# Side-chain replacements in a minibinder against a Myxococcia nucleotidyltransferase

The target is a nucleotidyltransferase from Myxococcia, or possibly one domain of it, and the binder is an 81-residue miniprotein.

Target sequence: MSEIELIRRLIETKVEFVVVGGFAAITHGATRLTQDLDVCASFSEENLERLLAALSGIHPHFRAPARRPLPQRAQELAGYRNLYLETDLGDLDLLGEISGLGPYEVVRSRAVTVSLWCLPVPVLEIDALIEAKRALGRAKDLDVVQELEAVRAKLRGR

Starting binder sequence: QNYPATIYLYIRKDKDGKPYPVLSVEFNKDAPAAFYEYFEFNKEYGRYDVIIDDTYDEVKEEGQMLADMFNVKFEVKEDEN

Backbone model:
């Protein structure tokens, strides 16, 4: 529920983003539980300004170290490559690049629009999700790849 | 591949000989100012240090998370004994 409200805010403020990770897998039919919203986003100053507007009023802060409040000006975010945030609506991770895929512009080109609760949500397509997990290459990531391959096979049978 | 900085985690001893974990970065002109805002400059060592009053494992996790936020390298060093 909270994830949809976070997504709604991102869409309404026109943040450039793509849903990735566990929530993206769920939108394609995976059954994993997830509590975090992971997105790939442009880290341009303009997009970070939109992000700050999207998170206004829900008290965003960094999860570690020291749980600092998120700065209120995009210029203060210069140099960050990822933002790992906690908000009143739940955790939000923003990634500037996806291992195995590349920067936001490439990730955006691999996105499909999924209708979630009447919202047009950009979500990383399943082949790209599999590619990203394989690039990480750890044993736990390979288990996730097997689940995603099963999901992909099911989608193609439609 | 080329990291703009490296965070080092190692054990340092205070004036009473008590061990504590330190996250440390050597001075590096290429790292962004926002990264260094997490550290305090230590004139004695010529490094940026942060001391988190927490267990070694918790400091290690926090150090890795900070490194990931800026795409800098994270290394665990041998004890200074």
């Amino acid at each position: 529920m909270s994830e949809i409200e976070l997504i709604r805010r991102l869409i309404e403020t026109k943040v450039e983003f793509v849903v990735v990770g566990g929530f993206a897998a769920i939108t394609h039919g995976a059954t994993r539980l997830t509590q975090d919203l992971d997105v790939c986003a442009s880290f341009s100053e303009e997009n970070l300004e939109r992000l700050l507007a999207a998170l206004s009023g829900i008290h965003p802060h960094f999860r570690a170290p020291a749980r600092r409040p998120l700065p209120q000006r995009a210029q203060e975010l210069a140099g960050y490559r990822n933002l790992y945030l906690e908000t009143d609506l739940g955790d939000l991770d923003l990634l500037g690049e996806i291992s195995g895929l590349g920067p936001y512009e490439v990730v955006r080109s691999r996105a499909v629009t999924v209708s979630l609760w009447c919202l047009p949500v950009p979500v990383l397509e399943i082949d790209a999700l599999i590619e990203a997990k394989r690039a990480l290459g750890r044993a736990k990531d390979l288990d996730v790849v097997q689940e995603l391959e099963a999901v992909r096979a099911k989608l193609r049978g439609r | 591949q080329n990291y703009p900085a490296t965070i080092y985690l190692y054990i340092r001893k205070d004036k009473d000989g008590k061990p504590y974990p330190v996250l440390s970065v050597e001075f590096n002109k290429d790292a962004p100012a926002a990264f260094y805002e997490y550290f305090e400059f230590n004139k004695e060592y010529g490094r940026y240090d942060v001391i988190i009053d927490d267990t070694y494992d918790e400091v290690k996790e926090e150090g890795q998370m900070l490194a990931d936020m800026f795409n800098v390298k994270f290394e665990v060093k041998e004890d200074e004994n």

The site comprises a largely looped stretch of the target, from F62 to R81, and the strand that follows it through Y84. In the starting design, binder helix 1 places A34 and Y38 against target Y80. Helix 2 lies across target A64, P65 and Y84, with the backbone of binder M69 hydrogen-bonded to that of target R81 and N82.

All structures here are computed, and each change in binding reflects a model's score for the predicted interface rather than a measurement. Every trial makes one or two replacements in the current lead, initially the starting design, and is compared with it.

## Trial 1: P32I

The P32I variant is inferior by the score. Binder P32 sits in a loop and rests against target G79, whereas the isoleucine variant has no reliable pose. Proline restricts the backbone, so it may hold this loop in a shape suited to the target.

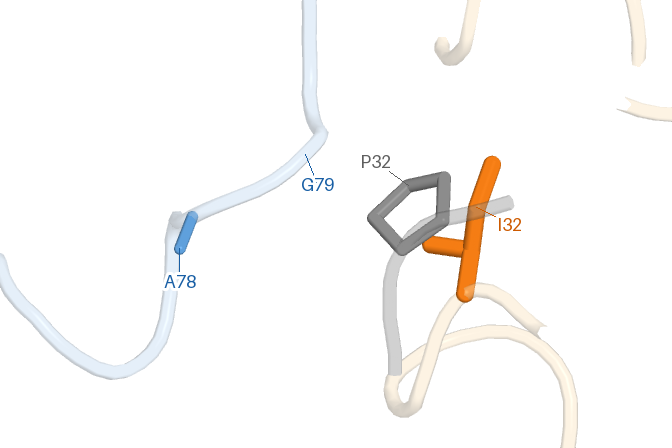
P32I beside target A78 and G79, with the old side chain gray, the new one orange and target residues blue. Throughout, dashed lines are the polar contacts of just the one model drawn; the text goes by what most predictions agree on, which may be fewer bonds.

## Trial 2: Y38L and F70Y

Together, Y38L and F70Y are predicted to weaken binding greatly. Binder Y38 lies against target P65, R68 and Y80 and hydrogen-bonds to the last, while F70, in helix 2, meets target G79 and Y80. The variant cannot be placed confidently. Either the loss of a hydrogen-bonding ring or the addition of a hydroxyl could be responsible.

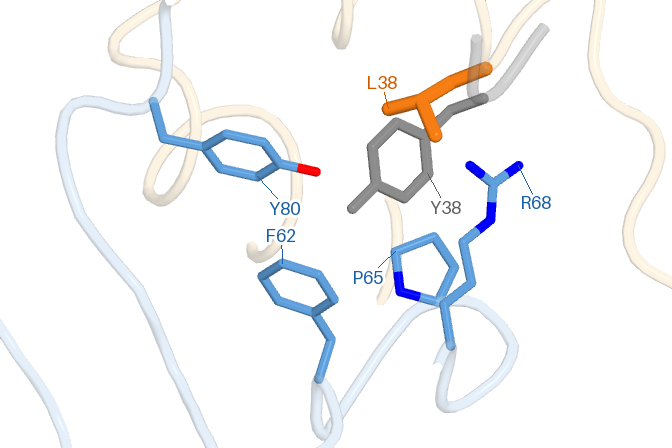
Y38L, overlaid on the earlier design's pose, with target F62, P65, R68 and Y80.

## Trial 3: Y38N and M65F

Combining Y38N with M65F gives a far inferior design by the score, again without a dependable pose. Asparagine can form hydrogen bonds but offers little of tyrosine's broad surface. In helix 2, a rigid ring replaces the flexible methionine that contacts target A64 and Y84. Both replacements could impair packing.

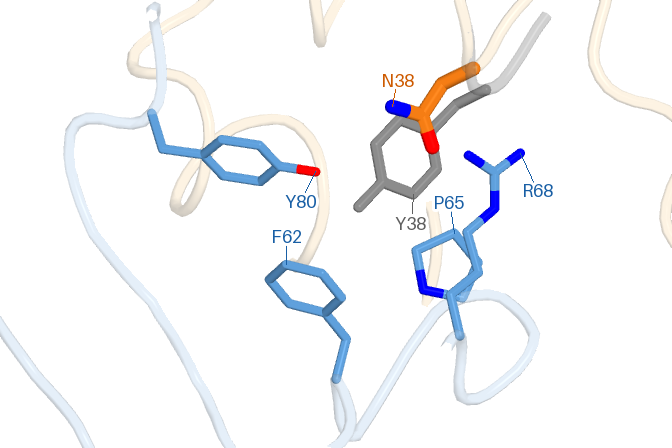
Y38N, overlaid on the earlier design's pose, with target F62, P65, R68 and Y80.

## Trial 4: M65F and N71Q

With M65F and N71Q, predicted binding weakens sharply. Binder N71 is a loop residue touching target R81, and glutamine lengthens it by one carbon. No trustworthy pose emerges. Phenylalanine at binder position 65 now features in two poor variants, which suggests a bad fit beside target A64 and Y84, although neither trial isolates it.

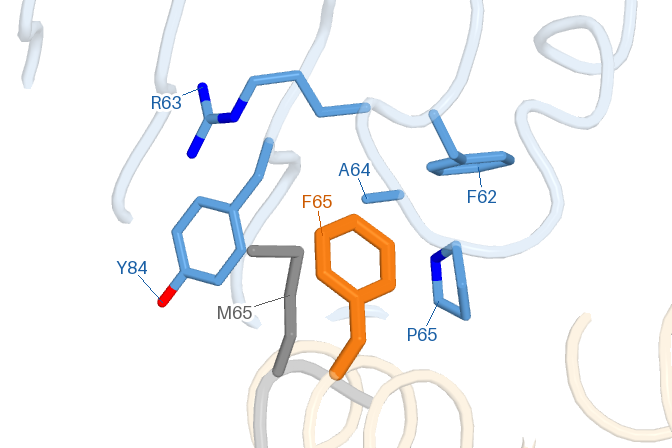
M65F among target F62, R63, A64, P65 and Y84.

## Trial 5: Y38W

Y38W is predicted to strengthen binding greatly. Tryptophan keeps the contacts with target P65 and R68 and still hydrogen-bonds to Y80. It also reaches target F62 and gains a backbone hydrogen bond to R68. The larger ring system probably fills this partly aromatic surface better while retaining a hydrogen-bond donor. This variant becomes the current lead.

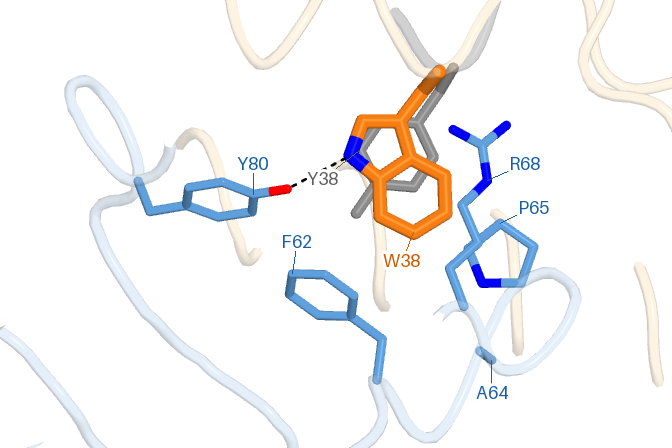
Y38W with target F62, A64, P65, R68 and Y80.

## Trial 6: A34G and W38Y

The variant carrying A34G and W38Y is far inferior by the score, and its pose is uncertain. Restoring tyrosine undoes the preceding gain, while glycine removes the methyl group that meets target Y80. Since the starting design has a defined pose with tyrosine, glycine probably adds to the damage, perhaps by loosening helix 1.

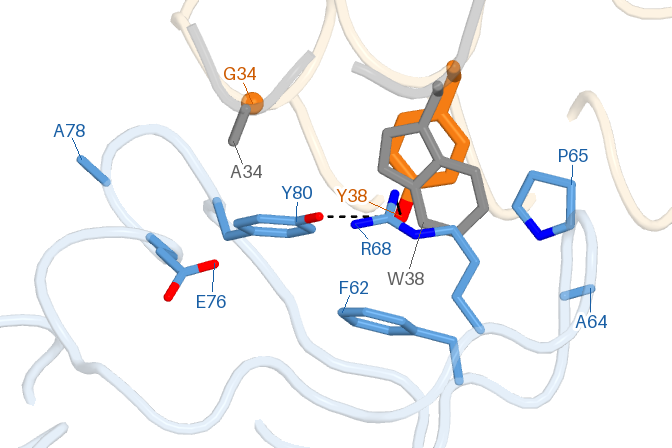
W38Y and A34G with target F62, P65, R68, A78 and Y80.

## Trial 7: L66E

L66E markedly weakens predicted binding. Binder L66, in helix 2, presses against target P65, and the glutamate variant has no convincing pose. A proline ring offers nothing to compensate a charge stripped of water, so this position likely needs a nonpolar side chain.

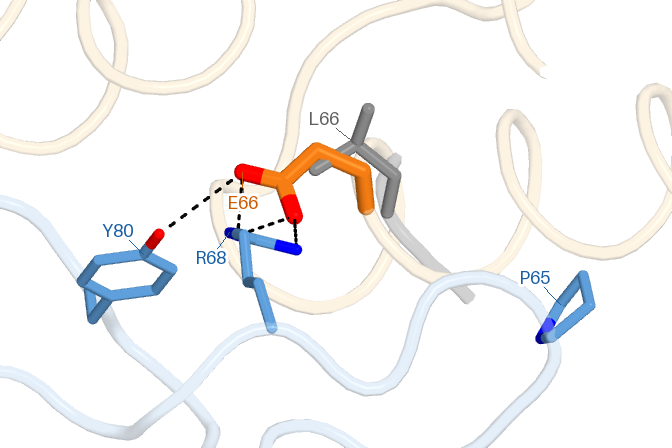
L66E near target P65, R68 and Y80.

## Trial 8: A34P and E62D

By the score, the pairing of A34P and E62D is inferior. Proline keeps alanine's contact with target Y80 and adds A78. In helix 2, aspartate meets target A64 and P65 just as glutamate does. Binder M69 loses its packing against target N82, but these small differences do not clearly explain the decline. Both new residues are less favorable within helices, which may contribute.

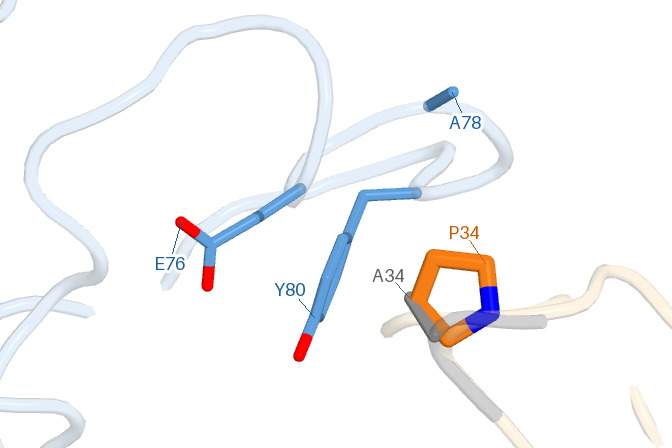
A34P beside target E76, A78 and Y80.

## Trial 9: W38F and Y45R

W38F with Y45R is predicted to weaken binding substantially. Phenylalanine touches target P65, R68 and Y80, but gives up tryptophan's reach to F62 and its hydrogen bonds to R68 and Y80. Binder loop position 45 makes no persistent target contact with either residue. The ring replacement is therefore the likelier cause, though an indirect effect of arginine remains possible.

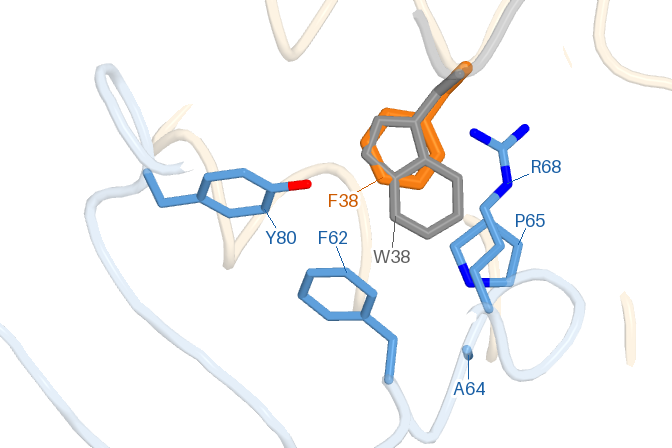
W38F with target F62, A64, P65, R68 and Y80.

## Trial 10: E62R and D68G

Introducing E62R and D68G leaves the design far inferior by the score. Binder E62 lies on target A64 and P65, while binder D68 touches target Y84 and makes a backbone hydrogen bond to N82. The variant has no reliable placement. Reversing a charge near an arginine-rich target loop could be costly, as could putting glycine in helix 2.

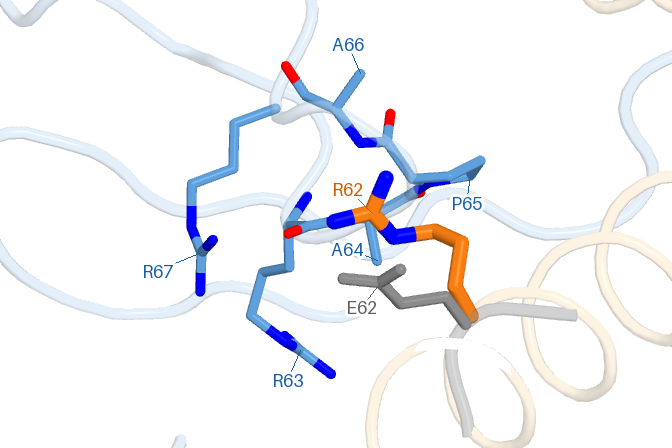
E62R, overlaid on the earlier design's pose, along target residues R63 to R67.

## Trial 11: E37L

A large weakening of binding is predicted for E37L. This helix 1 position keeps its backbone hydrogen bond to target R68, and leucine adds contacts with target F62 and P71. Binder Q1 gains a backbone hydrogen bond to target R81, while W38 loses its own to R68. The contacts do not readily explain so large a decline, and added nonpolar contact alone appears insufficient here.

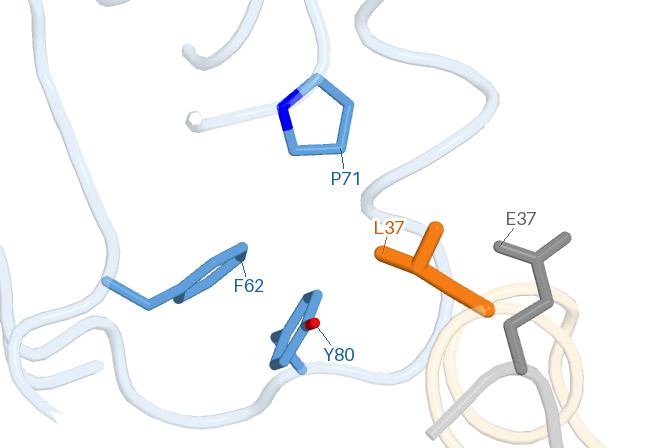
E37L near target F62, P71 and Y80.

## Trial 12: A34L and E37Q

A34L together with E37Q is far inferior by the score. Leucine meets target G79 as well as Y80, and glutamine adds hydrogen bonds to Y80 and the backbone of target E76. However, binder P32 and F70 both lose contact with G79, and W38 loses its backbone hydrogen bond to target R68. The bulkier residue at position 34 may displace its neighbors, but its effect cannot be separated from glutamine's.

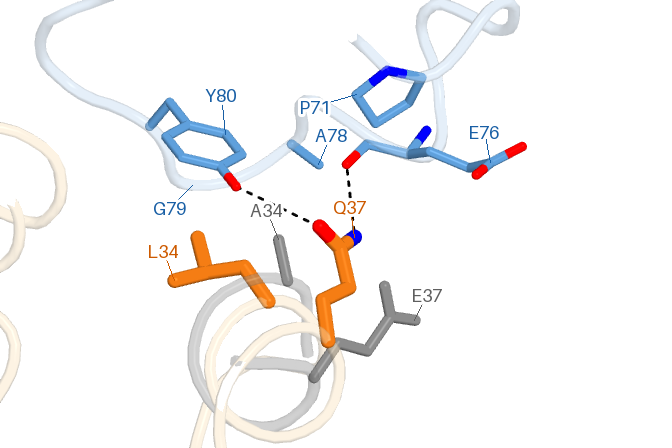
A34L and E37Q with target P71, E76, A78, G79 and Y80.

## Trial 13: D68E

D68E leaves predicted binding essentially unchanged. Glutamate preserves the backbone hydrogen bond to target N82 and the contact with Y84, and also hydrogen-bonds to Y84. That extra bond may merely offset the cost of ordering a longer side chain. The current lead retains aspartate.

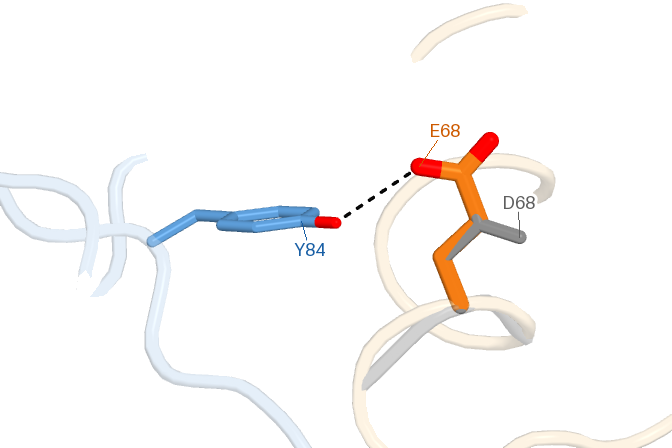
D68E beside target Y84.

## Trial 14: Y45T and F70L

The design with Y45T and F70L is superior by the score. Threonine, like tyrosine, has no lasting target contact. Leucine stays against target Y80 but no longer touches G79. Elsewhere, binder P32 gains target A78, A33 gains E76, and Q1 forms a backbone hydrogen bond to R81, although W38 loses its backbone bond to target R68.

A smaller side chain at position 70 may let the start of helix 1 settle closer, but neither replacement is tested alone. Both join W38 in the current lead.

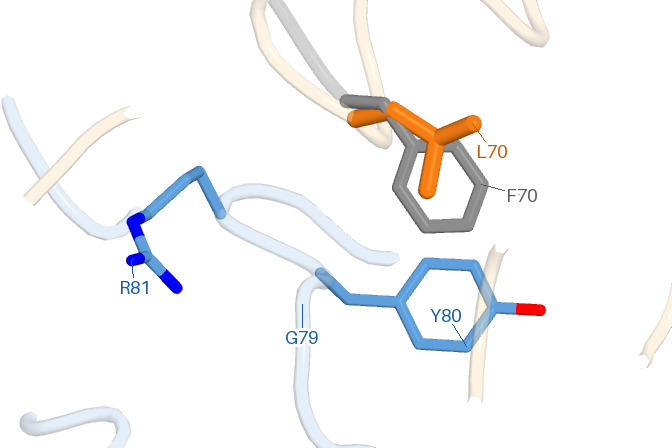
F70L beside target G79, Y80 and R81.

## Trial 15: E37F and M65I

E37F and M65I together are predicted to strengthen binding. Phenylalanine retains the backbone hydrogen bond to target R68 and packs against target F62, R68 and P71. Isoleucine takes over methionine's contacts with target A64 and Y84.

A flat ring may suit the aromatic, arginine and proline surfaces better than the leucine of trial 11, although the surrounding design differs and isoleucine may contribute. Both replacements enter the current lead.

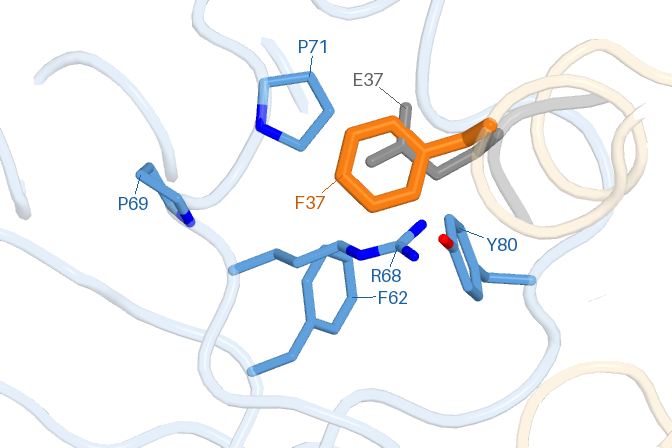
E37F with target F62, R68, P69, P71 and Y80.

## Trial 16: F37E and I52V

F37E combined with I52V is inferior by the score. Glutamate forms a salt bridge with target R68 but gives up the ring's packing on F62, R68 and P71. At binder loop position 52, the shorter valine only grazes target P65, and binder M69 loses contact with target L83. The salt bridge apparently cannot offset these combined losses.

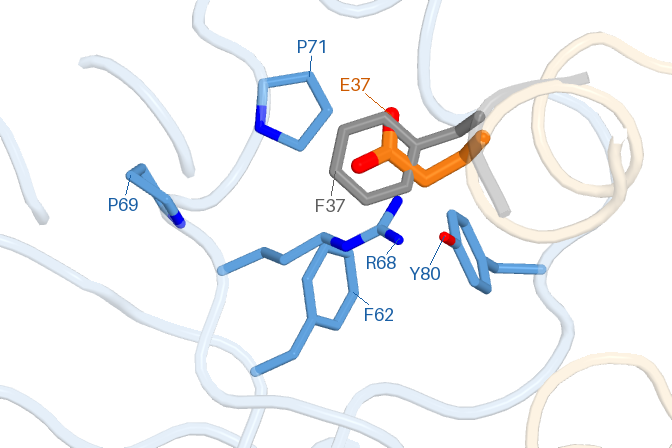
F37E with target F62, R68, P69, P71 and Y80.

## Trial 17: P32D and E62D

Predicted binding weakens greatly with P32D and E62D. Aspartate at position 32 still meets target A78 and G79, but brings a charge to a surface with no complementary one and removes proline's rigidity. Binder D62 keeps target P65 and loses A64. Either replacement may matter, since earlier departures from both original residues also accompany declines.

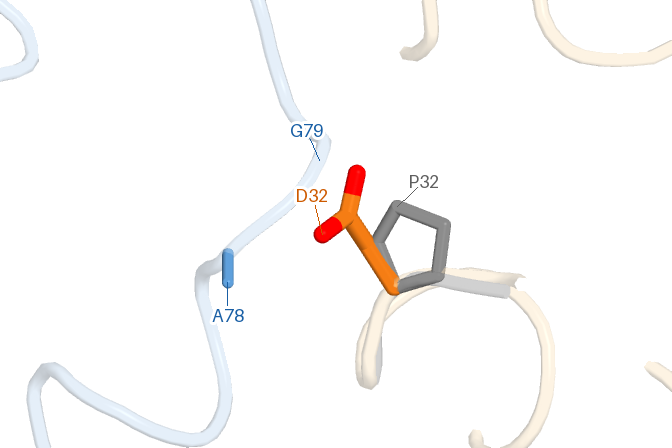
P32D beside target A78 and G79.

## Trial 18: N2K and M69Q

The N2K and M69Q variant is about equivalent by the score. Lysine loses the faint contact that binder N2, a loop residue, makes with target R81. Glutamine preserves the backbone pairing with target R81 and N82 and the packing on N82 and Y84. It exchanges methionine's contacts with target F62, Y80 and L83 for hydrogen bonds to the backbone of A64 and Y84. These polar gains may balance the lost packing, and neither replacement is carried forward.

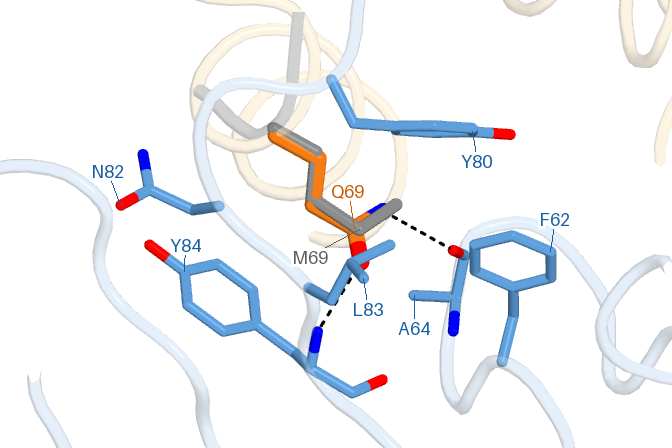
M69Q among target F62, A64, Y80, N82, L83 and Y84.

## Trial 19: I52M

I52M is predicted to weaken binding severely. Isoleucine rests on target P65, whereas the methionine variant yields no credible pose. Both residues are nonpolar, so shape probably matters: a long, flexible chain may fit less well than a compact, branched one.

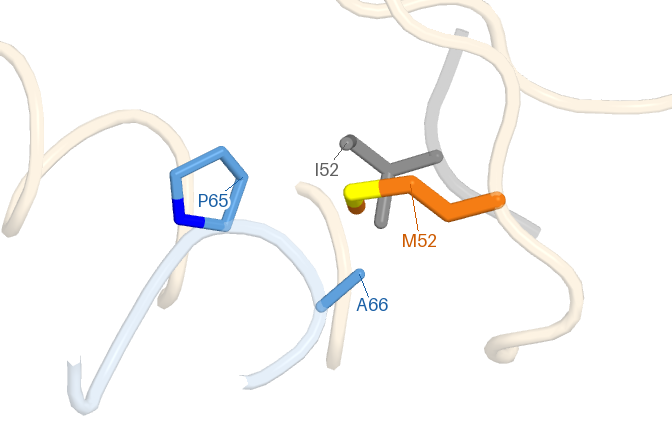
I52M beside target P65 and A66.

## The resulting design

The best design is that of trial 15, which carries E37F, Y38W, Y45T, M65I and F70L. It is far superior to the starting design by the score, and its interface is predicted with confidence.

Final binder sequence: QNYPATIYLYIRKDKDGKPYPVLSVEFNKDAPAAFYFWFEFNKETGRYDVIIDDTYDEVKEEGQILADMLNVKFEVKEDEN

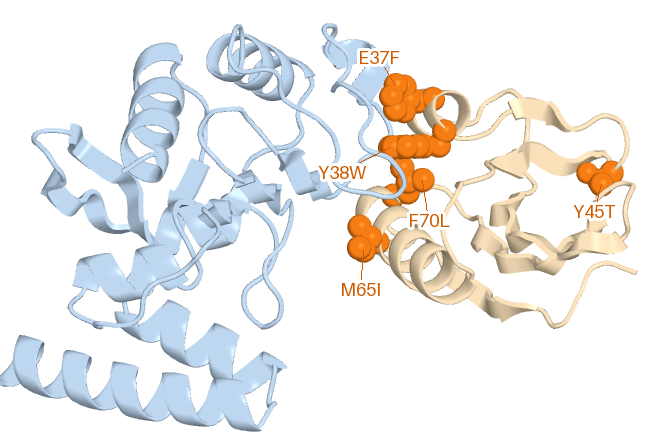
The final complex, with the target pale blue, the binder pale orange and side chains that differ from the start as orange spheres.

## What the target wants from a binder

The predictions favor a large aromatic side chain with a hydrogen-bond donor at binder position 38. Tryptophan, the only replacement to improve the design on its own, covers target F62, P65, A66 and R68 and hydrogen-bonds to Y80. Binder F37 extends this surface to target P71, though its support comes from paired replacements.

Around target P65, the predictions favor branched nonpolar residues, binder I52 and L66, with E62 retained alongside. The preferred design also places I65 against target A64 and Y84, L70 against Y80, and the compact P32 and A34 along the target loop from A78 to Y80. Binder positions 68 and 69 supply backbone hydrogen bonds to the target's R81–N82 segment and appear more tolerant, accepting glutamate and glutamine respectively.

The clearest replacements to avoid are isoleucine at binder position 32, leucine at 37, methionine at 52 and glutamate at 66. Paired trials also argue against smaller residues at 38, phenylalanine at 65, glycine in the helices and departures from A34 or E62. Throughout, the predictions appear to favor side chains that fit the surface, since extra contacts or hydrogen bonds alone do not ensure a gain.